User: How can a minibinder grip a site where oily, aromatic side chains lie among charged ones that prefer water? The target is a NIPSNAP domain-containing protein from Paenibacillus.

Target: MLFELRVYHVNTGKMQALQNRFKNHVIDLFMKHDMKVTQFWEDIEDSNSRLFYVVEHANMEMRNLNYERFCNDPEWVEIKRLTELDGPLVIKQESIFMKNVSFFENK

Starting binder: MSPEEMTDAELEALARRLIRIIMDERTSEEEKDEAYEQLNAVYTEVFRRDPRGELAYQLSKWTSEVYGP

Backbone model:
Amino acid sequence: MLFELRVYHVNTGKMQALQNRFKNHVIDLFMKHDMKVTQFWEDIEDSNSRLFYVVEHANMEMRNLNYERFCNDPEWVEIKRLTELDGPLVIKQESIFMKNVSFFENK
Amino acid sequence: MSPEEMTDAELEALARRLIRIIMDERTSEEEKDEAYEQLNAVYTEVFRRDPRGELAYQLSKWTSEVYGP
Repeated sequence: MLFELRVYHVNTGKMQALQNRFKNHVIDLFMKHDMKVTQFWEDIEDSNSRLFYVVEHANMEMRNLNYERFCNDPEWVEIKRLTELDGPLVIKQESIFMKNVSFFENK
Repeated sequence: MSPEEMTDAELEALARRLIRIIMDERTSEEEKDEAYEQLNAVYTEVFRRDPRGELAYQLSKWTSEVYGP
């Protein structure tokens, strides 16, 4: 099992729009493309303006295949365009790939 | 040159180059930050000109990896 921590640095004033896009569209679109999201977080300090979430993947090969399929989905591309008419919601994005540790595996 | 002074073709070429820079693992964090700043400006100008046009659609598509969902 591969896990991907995604960190979004959010543009000024865009956090609610970004969270609404995940809530109303992206979680379902990820599931359509076999990408499961387990939890979201944001910074305790608002001035940092970051959104965090973890995506589960079978392995790196499947992550790359599924994410490419998601990125090319016309449904997603149109939602991105419509939600970013006043500019991108995200300043930049980071990905960190992780695996389970044996001491805390819940089966 | 600011994005406002560029043609649509120049904006497209710049956006594609900036995306490649951001996605290149050899790019330093400082270079990535500079590329993101420029890409944000290009993105904003493209959408100001014609948010329903072909370039805005294509830019939305190409930036999915670097900006995420």

Expert: It has to cover nonpolar surface while leaving polar groups a partner or access to solvent. All structures and binding effects here are computed, not measured. Each design is compared with the reference, the best so far, and its mutations carry forward only if it takes over that role.

User: What is the expected outcome of Y36->W, K61->I and S64->F?

Expert: Likely much impaired relative to the start. Binder S64 hydrogen-bonds to target W76, whereas phenylalanine offers only packing. Binder I61 barely reaches target N72 and V77, which lysine lies against. W36 adds contact with target I91, evidently without compensating.

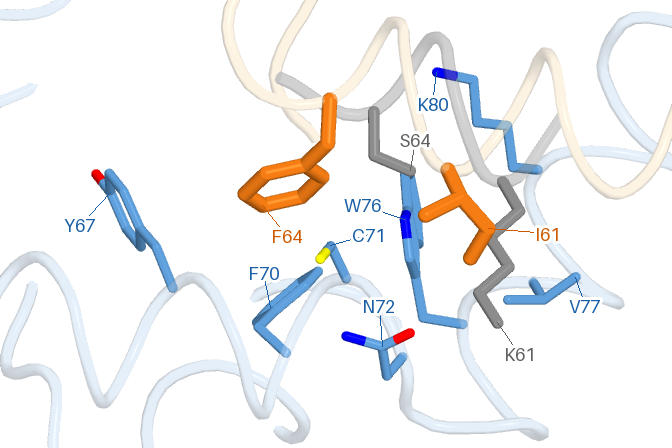
S64->F and K61->I near target Y67, W76 and V77, with old side chains gray, new ones orange and target residues blue. Throughout, dashed lines are the polar contacts of just the one model drawn; only those that persist from model to model count as bonds in the text.

User: Are T63->Q, S64->W and E65->V expected to gain affinity?

Expert: No, predicted affinity falls sharply. Binder positions 63 and 64 lose their hydrogen bonds to target K80 and W76, respectively, and V65 only grazes target Y67. Extra bulk seems a poor replacement for these polar links.

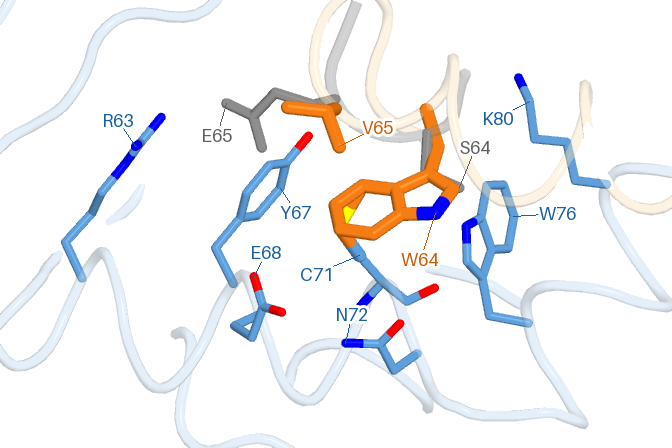
S64->W and E65->V near target Y67, C71 and W76.

User: Is combining N40->M, S60->E and S64->I neutral?

Expert: No, it is predicted to be very detrimental. Binder E60 forms a salt bridge with target K80 but approaches the like-charged E84. M40 and I64 add packing, yet isoleucine cannot hydrogen-bond to target W76. Either cost could contribute.

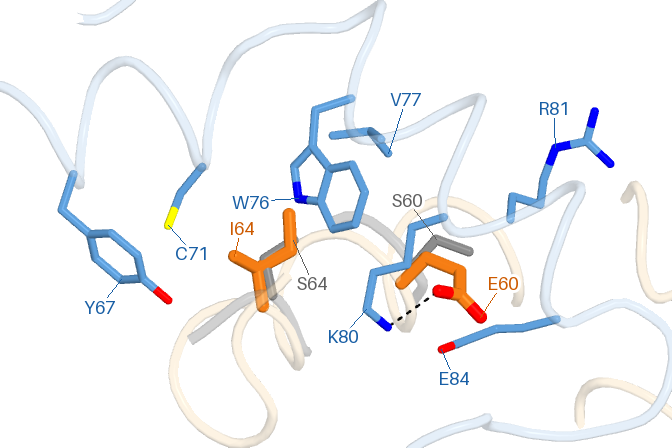
S64->I and S60->E near target W76, K80 and E84.

User: Would predicted binding be weaker or stronger with Y36->R and P69->D?

Expert: Much weaker, by prediction. No reliable pose emerges, so the new contacts are unknown. In the reference, binder Y36 rests on target K92, and P69 nestles among target Y8, F22, V26, F30, Y67, F70 and W76, a pocket that probably disfavors charge.

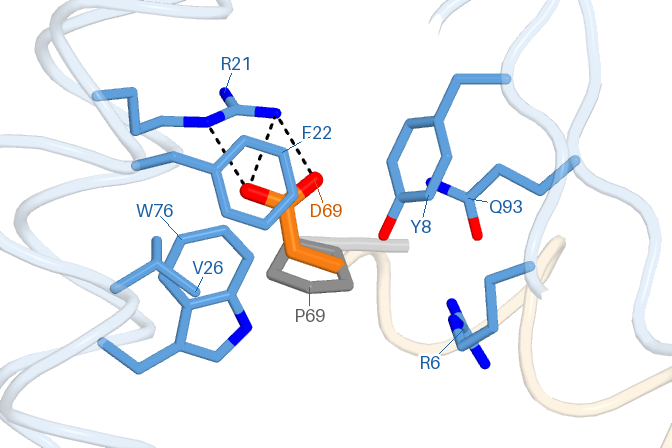
P69->D near target Y8, R21, F22 and W76.

User: Up, down or flat: predicted binding after F47->E?

Expert: Down, in the model. Binder F47 lies across target R81, E84 and L85; glutamate finds no lasting contact, and the binder docks differently. The ring probably suits the leucine and the hydrocarbon stems of its charged neighbors.

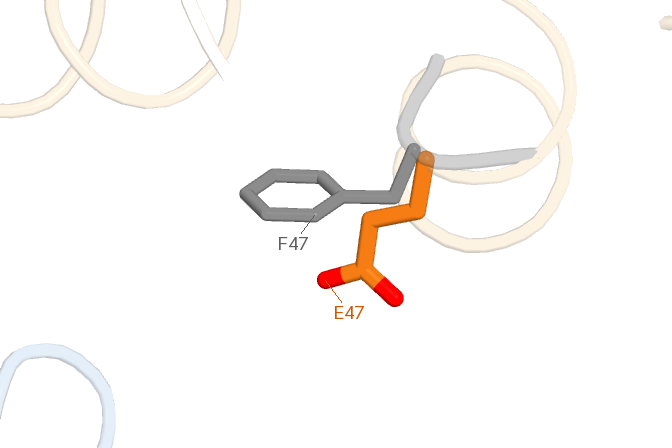
F47->E, with the old binder laid onto the new pose and no target residue close enough to draw.

User: What should I expect from Y36->F with E65->P?

Expert: Likely severe impairment, with no dependable placement of the binder. Position 36 loses its hydroxyl, and proline may distort the binder's third helix, but there are no contacts to settle the cause.

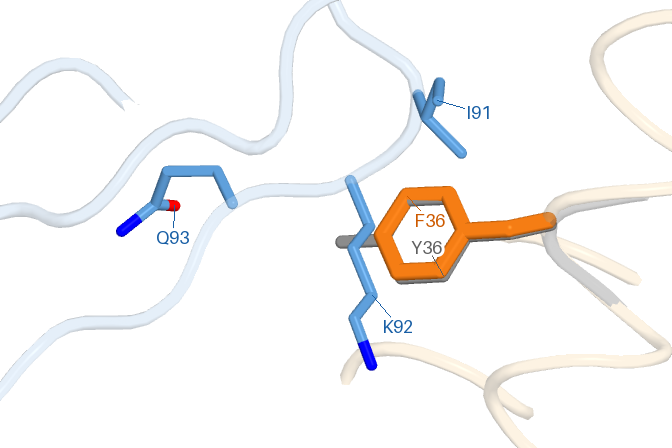
Y36->F laid onto the earlier design's pose, near target I91, K92 and Q93.

User: Are Y57->W and E65->I a predicted gain-of-affinity pair?

Expert: Yes, predicted affinity improves, and this becomes the reference. The larger ring at binder position 57 keeps target V77 and reaches P74. I65 only brushes target Y67, where glutamate packs. Broader nonpolar coverage is a plausible reason, though neither mutation is tested alone.

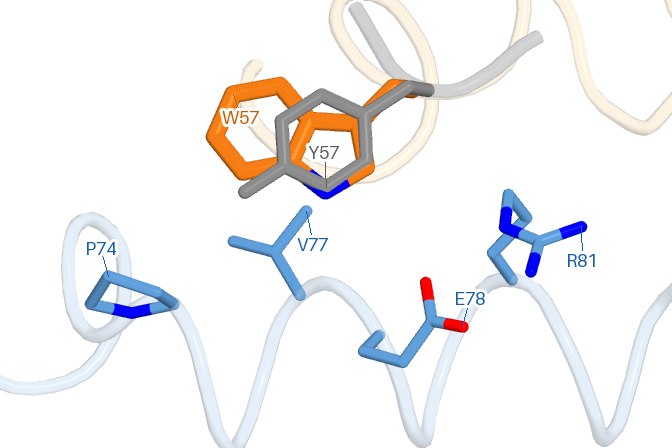
Y57->W near target P74, V77, E78 and R81.

User: Are E29->D, R52->L and P69->V neutral together?

Expert: No, they are detrimental in the model. Binder D29 loses the salt bridge that E29 makes with target K92, while position 52 stays marginal. V69 still occupies the pocket but no longer lies against target Y67. Either loss might matter.

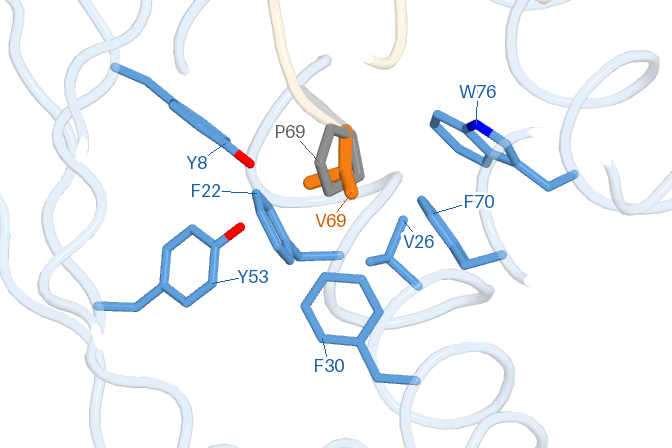
P69->V among target Y8, F22, F30 and W76.

User: Would modelled binding be weaker or stronger with Y36->F and S64->D?

Expert: It is expected to be far weaker. Binder F36 loses tyrosine's hydrogen bond to the target Q93 backbone. D64 keeps the bond to target W76 and adds a salt bridge with K80, but binder Y43 loses its own bond to that lysine. Stripping water from aspartate may also be costly.

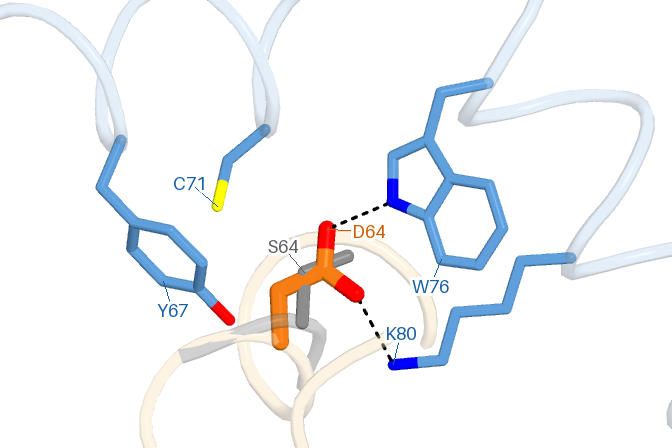
S64->D near target Y67, C71, W76 and K80.

User: Up, down or flat after Y43->H?

Expert: Up, by prediction, making this the reference. Histidine gives up the hydrogen bond to target K80, keeps the one to E84, and touches G87 as well as P88. The smaller polar ring may fit better against this target loop.

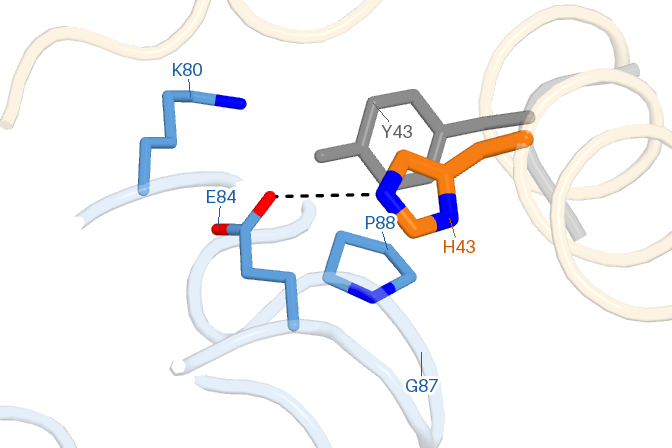
Y43->H near target K80, E84, G87 and P88.

User: What is expected of Y36->W, K61->G and V66->Y?

Expert: Far poorer predicted binding than the reference, with no trustworthy pose. The mutations remove binder Y36, which bonds to target Q93, and K61, which contacts target N72 and V77, while enlarging the peripheral V66. Glycine may also loosen the helix, but the cause is unresolved.

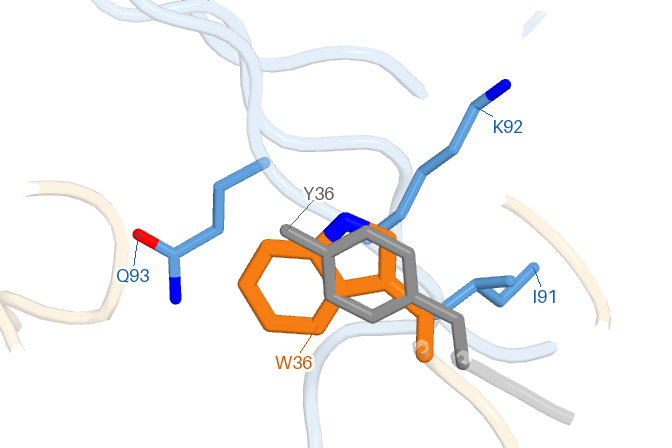
Y36->W near target I91, K92 and Q93.

User: Do K32->E and I65->M raise the computed affinity?

Expert: No, predicted affinity is about unchanged, so the reference stays. Binder M65 settles against target C71, which isoleucine only skims. E32 scarcely reaches target K92, and binder E29 loses its salt bridge there. Gains and losses may cancel.

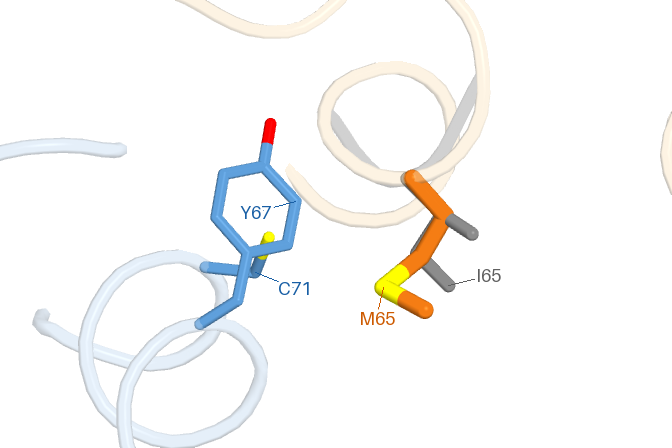
I65->M near target Y67 and C71.

User: Is P69->D alone neutral?

Expert: No, it is predicted to be detrimental. Aspartate gains a salt bridge with target R21 but loses proline's packing against F30, Y67 and F70. Pairing the charge apparently fails to repay placing it in an oily pocket.

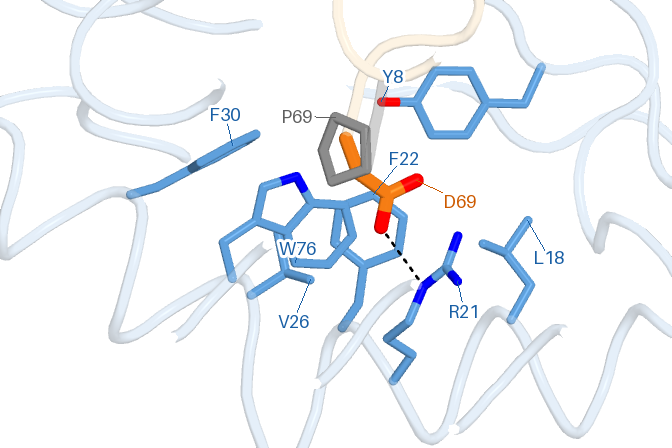
P69->D among target Y8, R21, F22 and F30.

User: Weaker or stronger with Y36->M, W57->R and S64->T?

Expert: Much weaker, as modelled. Binder M36 lacks the bond to target Q93, and R57 gives up tryptophan's packing across target P74, V77 and E78. T64 retains the bond to target W76, so preserving that link is not sufficient.

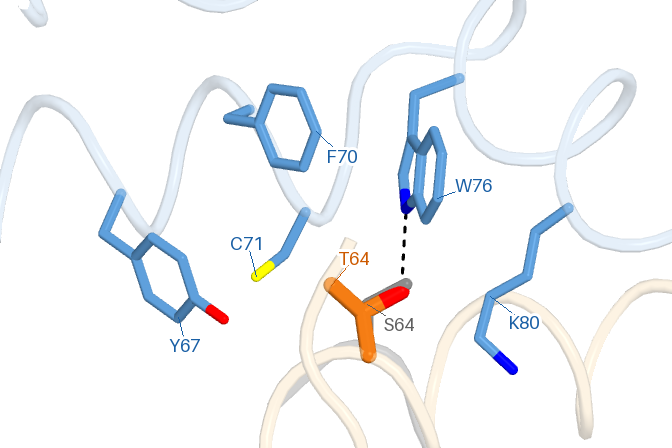
S64->T near target Y67, F70, C71 and W76.

User: Up, down or flat after T44->H?

Expert: Flat, by prediction, and the mutation is not kept. Histidine reaches target P88 where threonine has no stable contact, but binder K61 loses a hydrogen bond to target N72. An added contact need not bring a net gain.

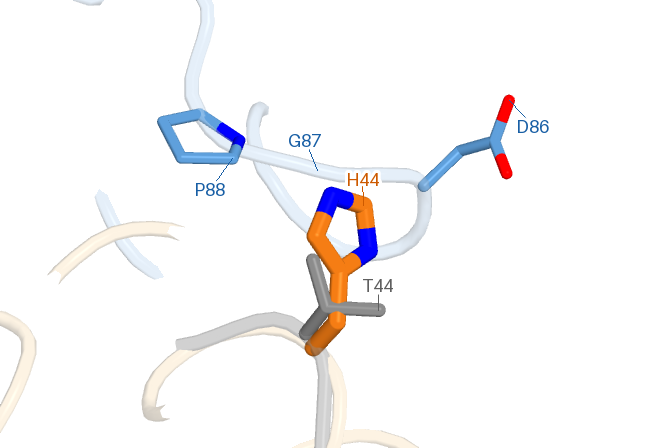
T44->H near target D86, G87 and P88.

User: What is the outlook for E29->Y, K61->W and I65->D?

Expert: Likely impaired relative to the reference. Binder Y29 loses the salt bridge to target K92, and W61 still hydrogen-bonds to target N72 but no longer packs against it. New bonds from the binder backbone to target Q93 apparently do not compensate.

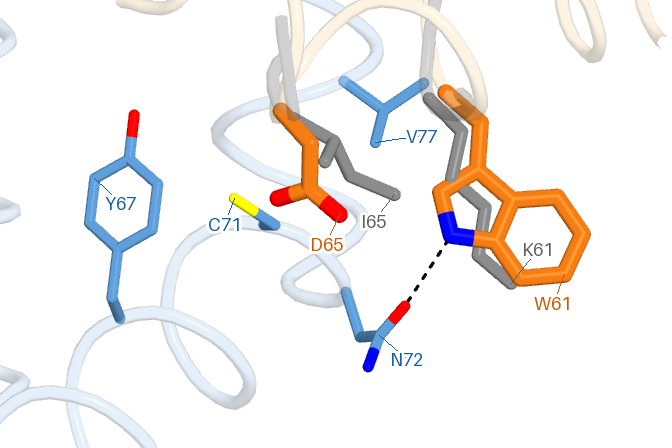
K61->W and I65->D near target Y67, C71, N72 and V77.

User: Are E29->A, N40->Y and Y67->M expected to gain affinity?

Expert: Yes, predicted affinity improves, giving a new reference. Binder Y40 rests on target P88 and M67 on target V90, both relinquishing I91, while A29 drops the salt bridge. The binder's G68 backbone gains a bond to target R6. The tail may seat better, but no single mutation can take the credit.

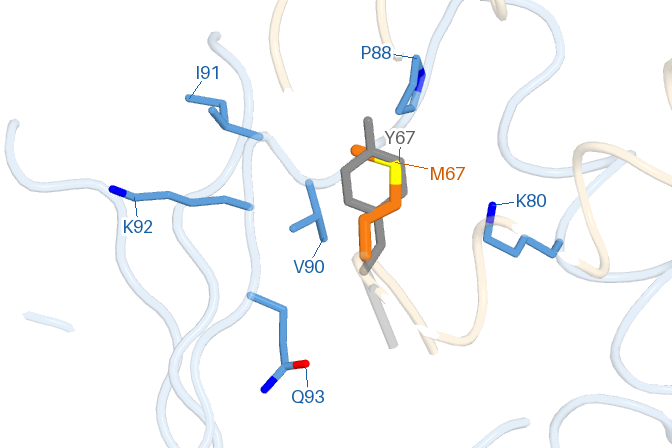
Binder Y67->M near target P88, V90 and I91.

User: Is F47->L neutral?

Expert: No, it is predicted to be strongly detrimental. Leucine touches target E84 and G87 but loses R81 and L85, and binder H43 loses its hold on target E84 and G87. Hydrophobicity alone seems insufficient without the ring's breadth.

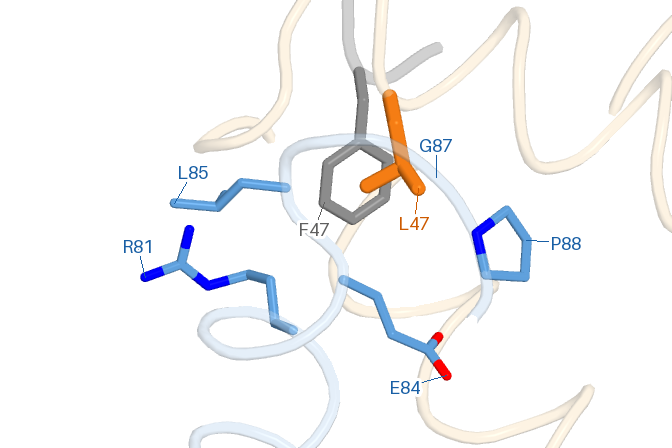
F47->L near target R81, E84, L85 and G87.

User: Which design is best overall?

Expert: The one carrying E29->A, N40->Y, Y43->H, Y57->W, E65->I and Y67->M. It has a confidently modelled interface and is predicted to bind far better than the start.

Final binder: MSPEEMTDAELEALARRLIRIIMDERTSAEEKDEAYEQLYAVHTEVFRRDPRGELAWQLSKWTSIVMGP

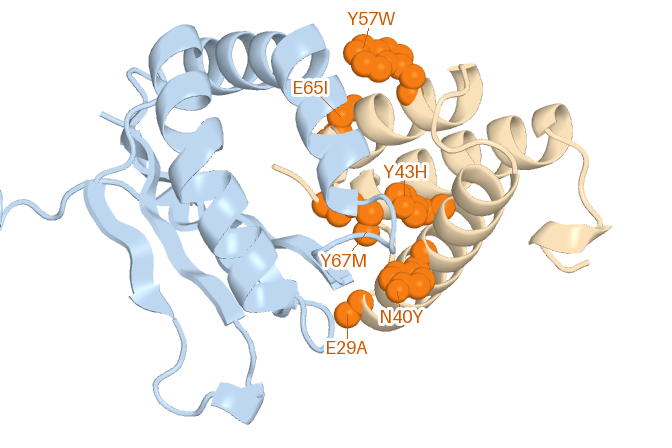
The final complex, with the target pale blue, the binder pale orange and side chains that differ from the start as orange spheres.

User: What does this target want from a binder?

Expert: The predictions favor compact, nonpolar P69 in the target's aromatic pocket, F47's ring across target R81, E84 and L85, and histidine over tyrosine at binder position 43. Single mutations support each of these.

Combined mutations more tentatively favor a broad ring at binder position 57 over target P74 and V77, Y36 with its bond to target Q93, and small, polar S64 beside target W76. Binder Y40 and M67 cover target P88 and V90, while binder D33 and T63 supply polar partners for target K92 and K80.

The predictions argue against acidic residues at binder positions 47 and 69, and against leucine at 47. Every design replacing binder Y36, K61 or S64 also fares worse, though always with other mutations present, so those three are best retained.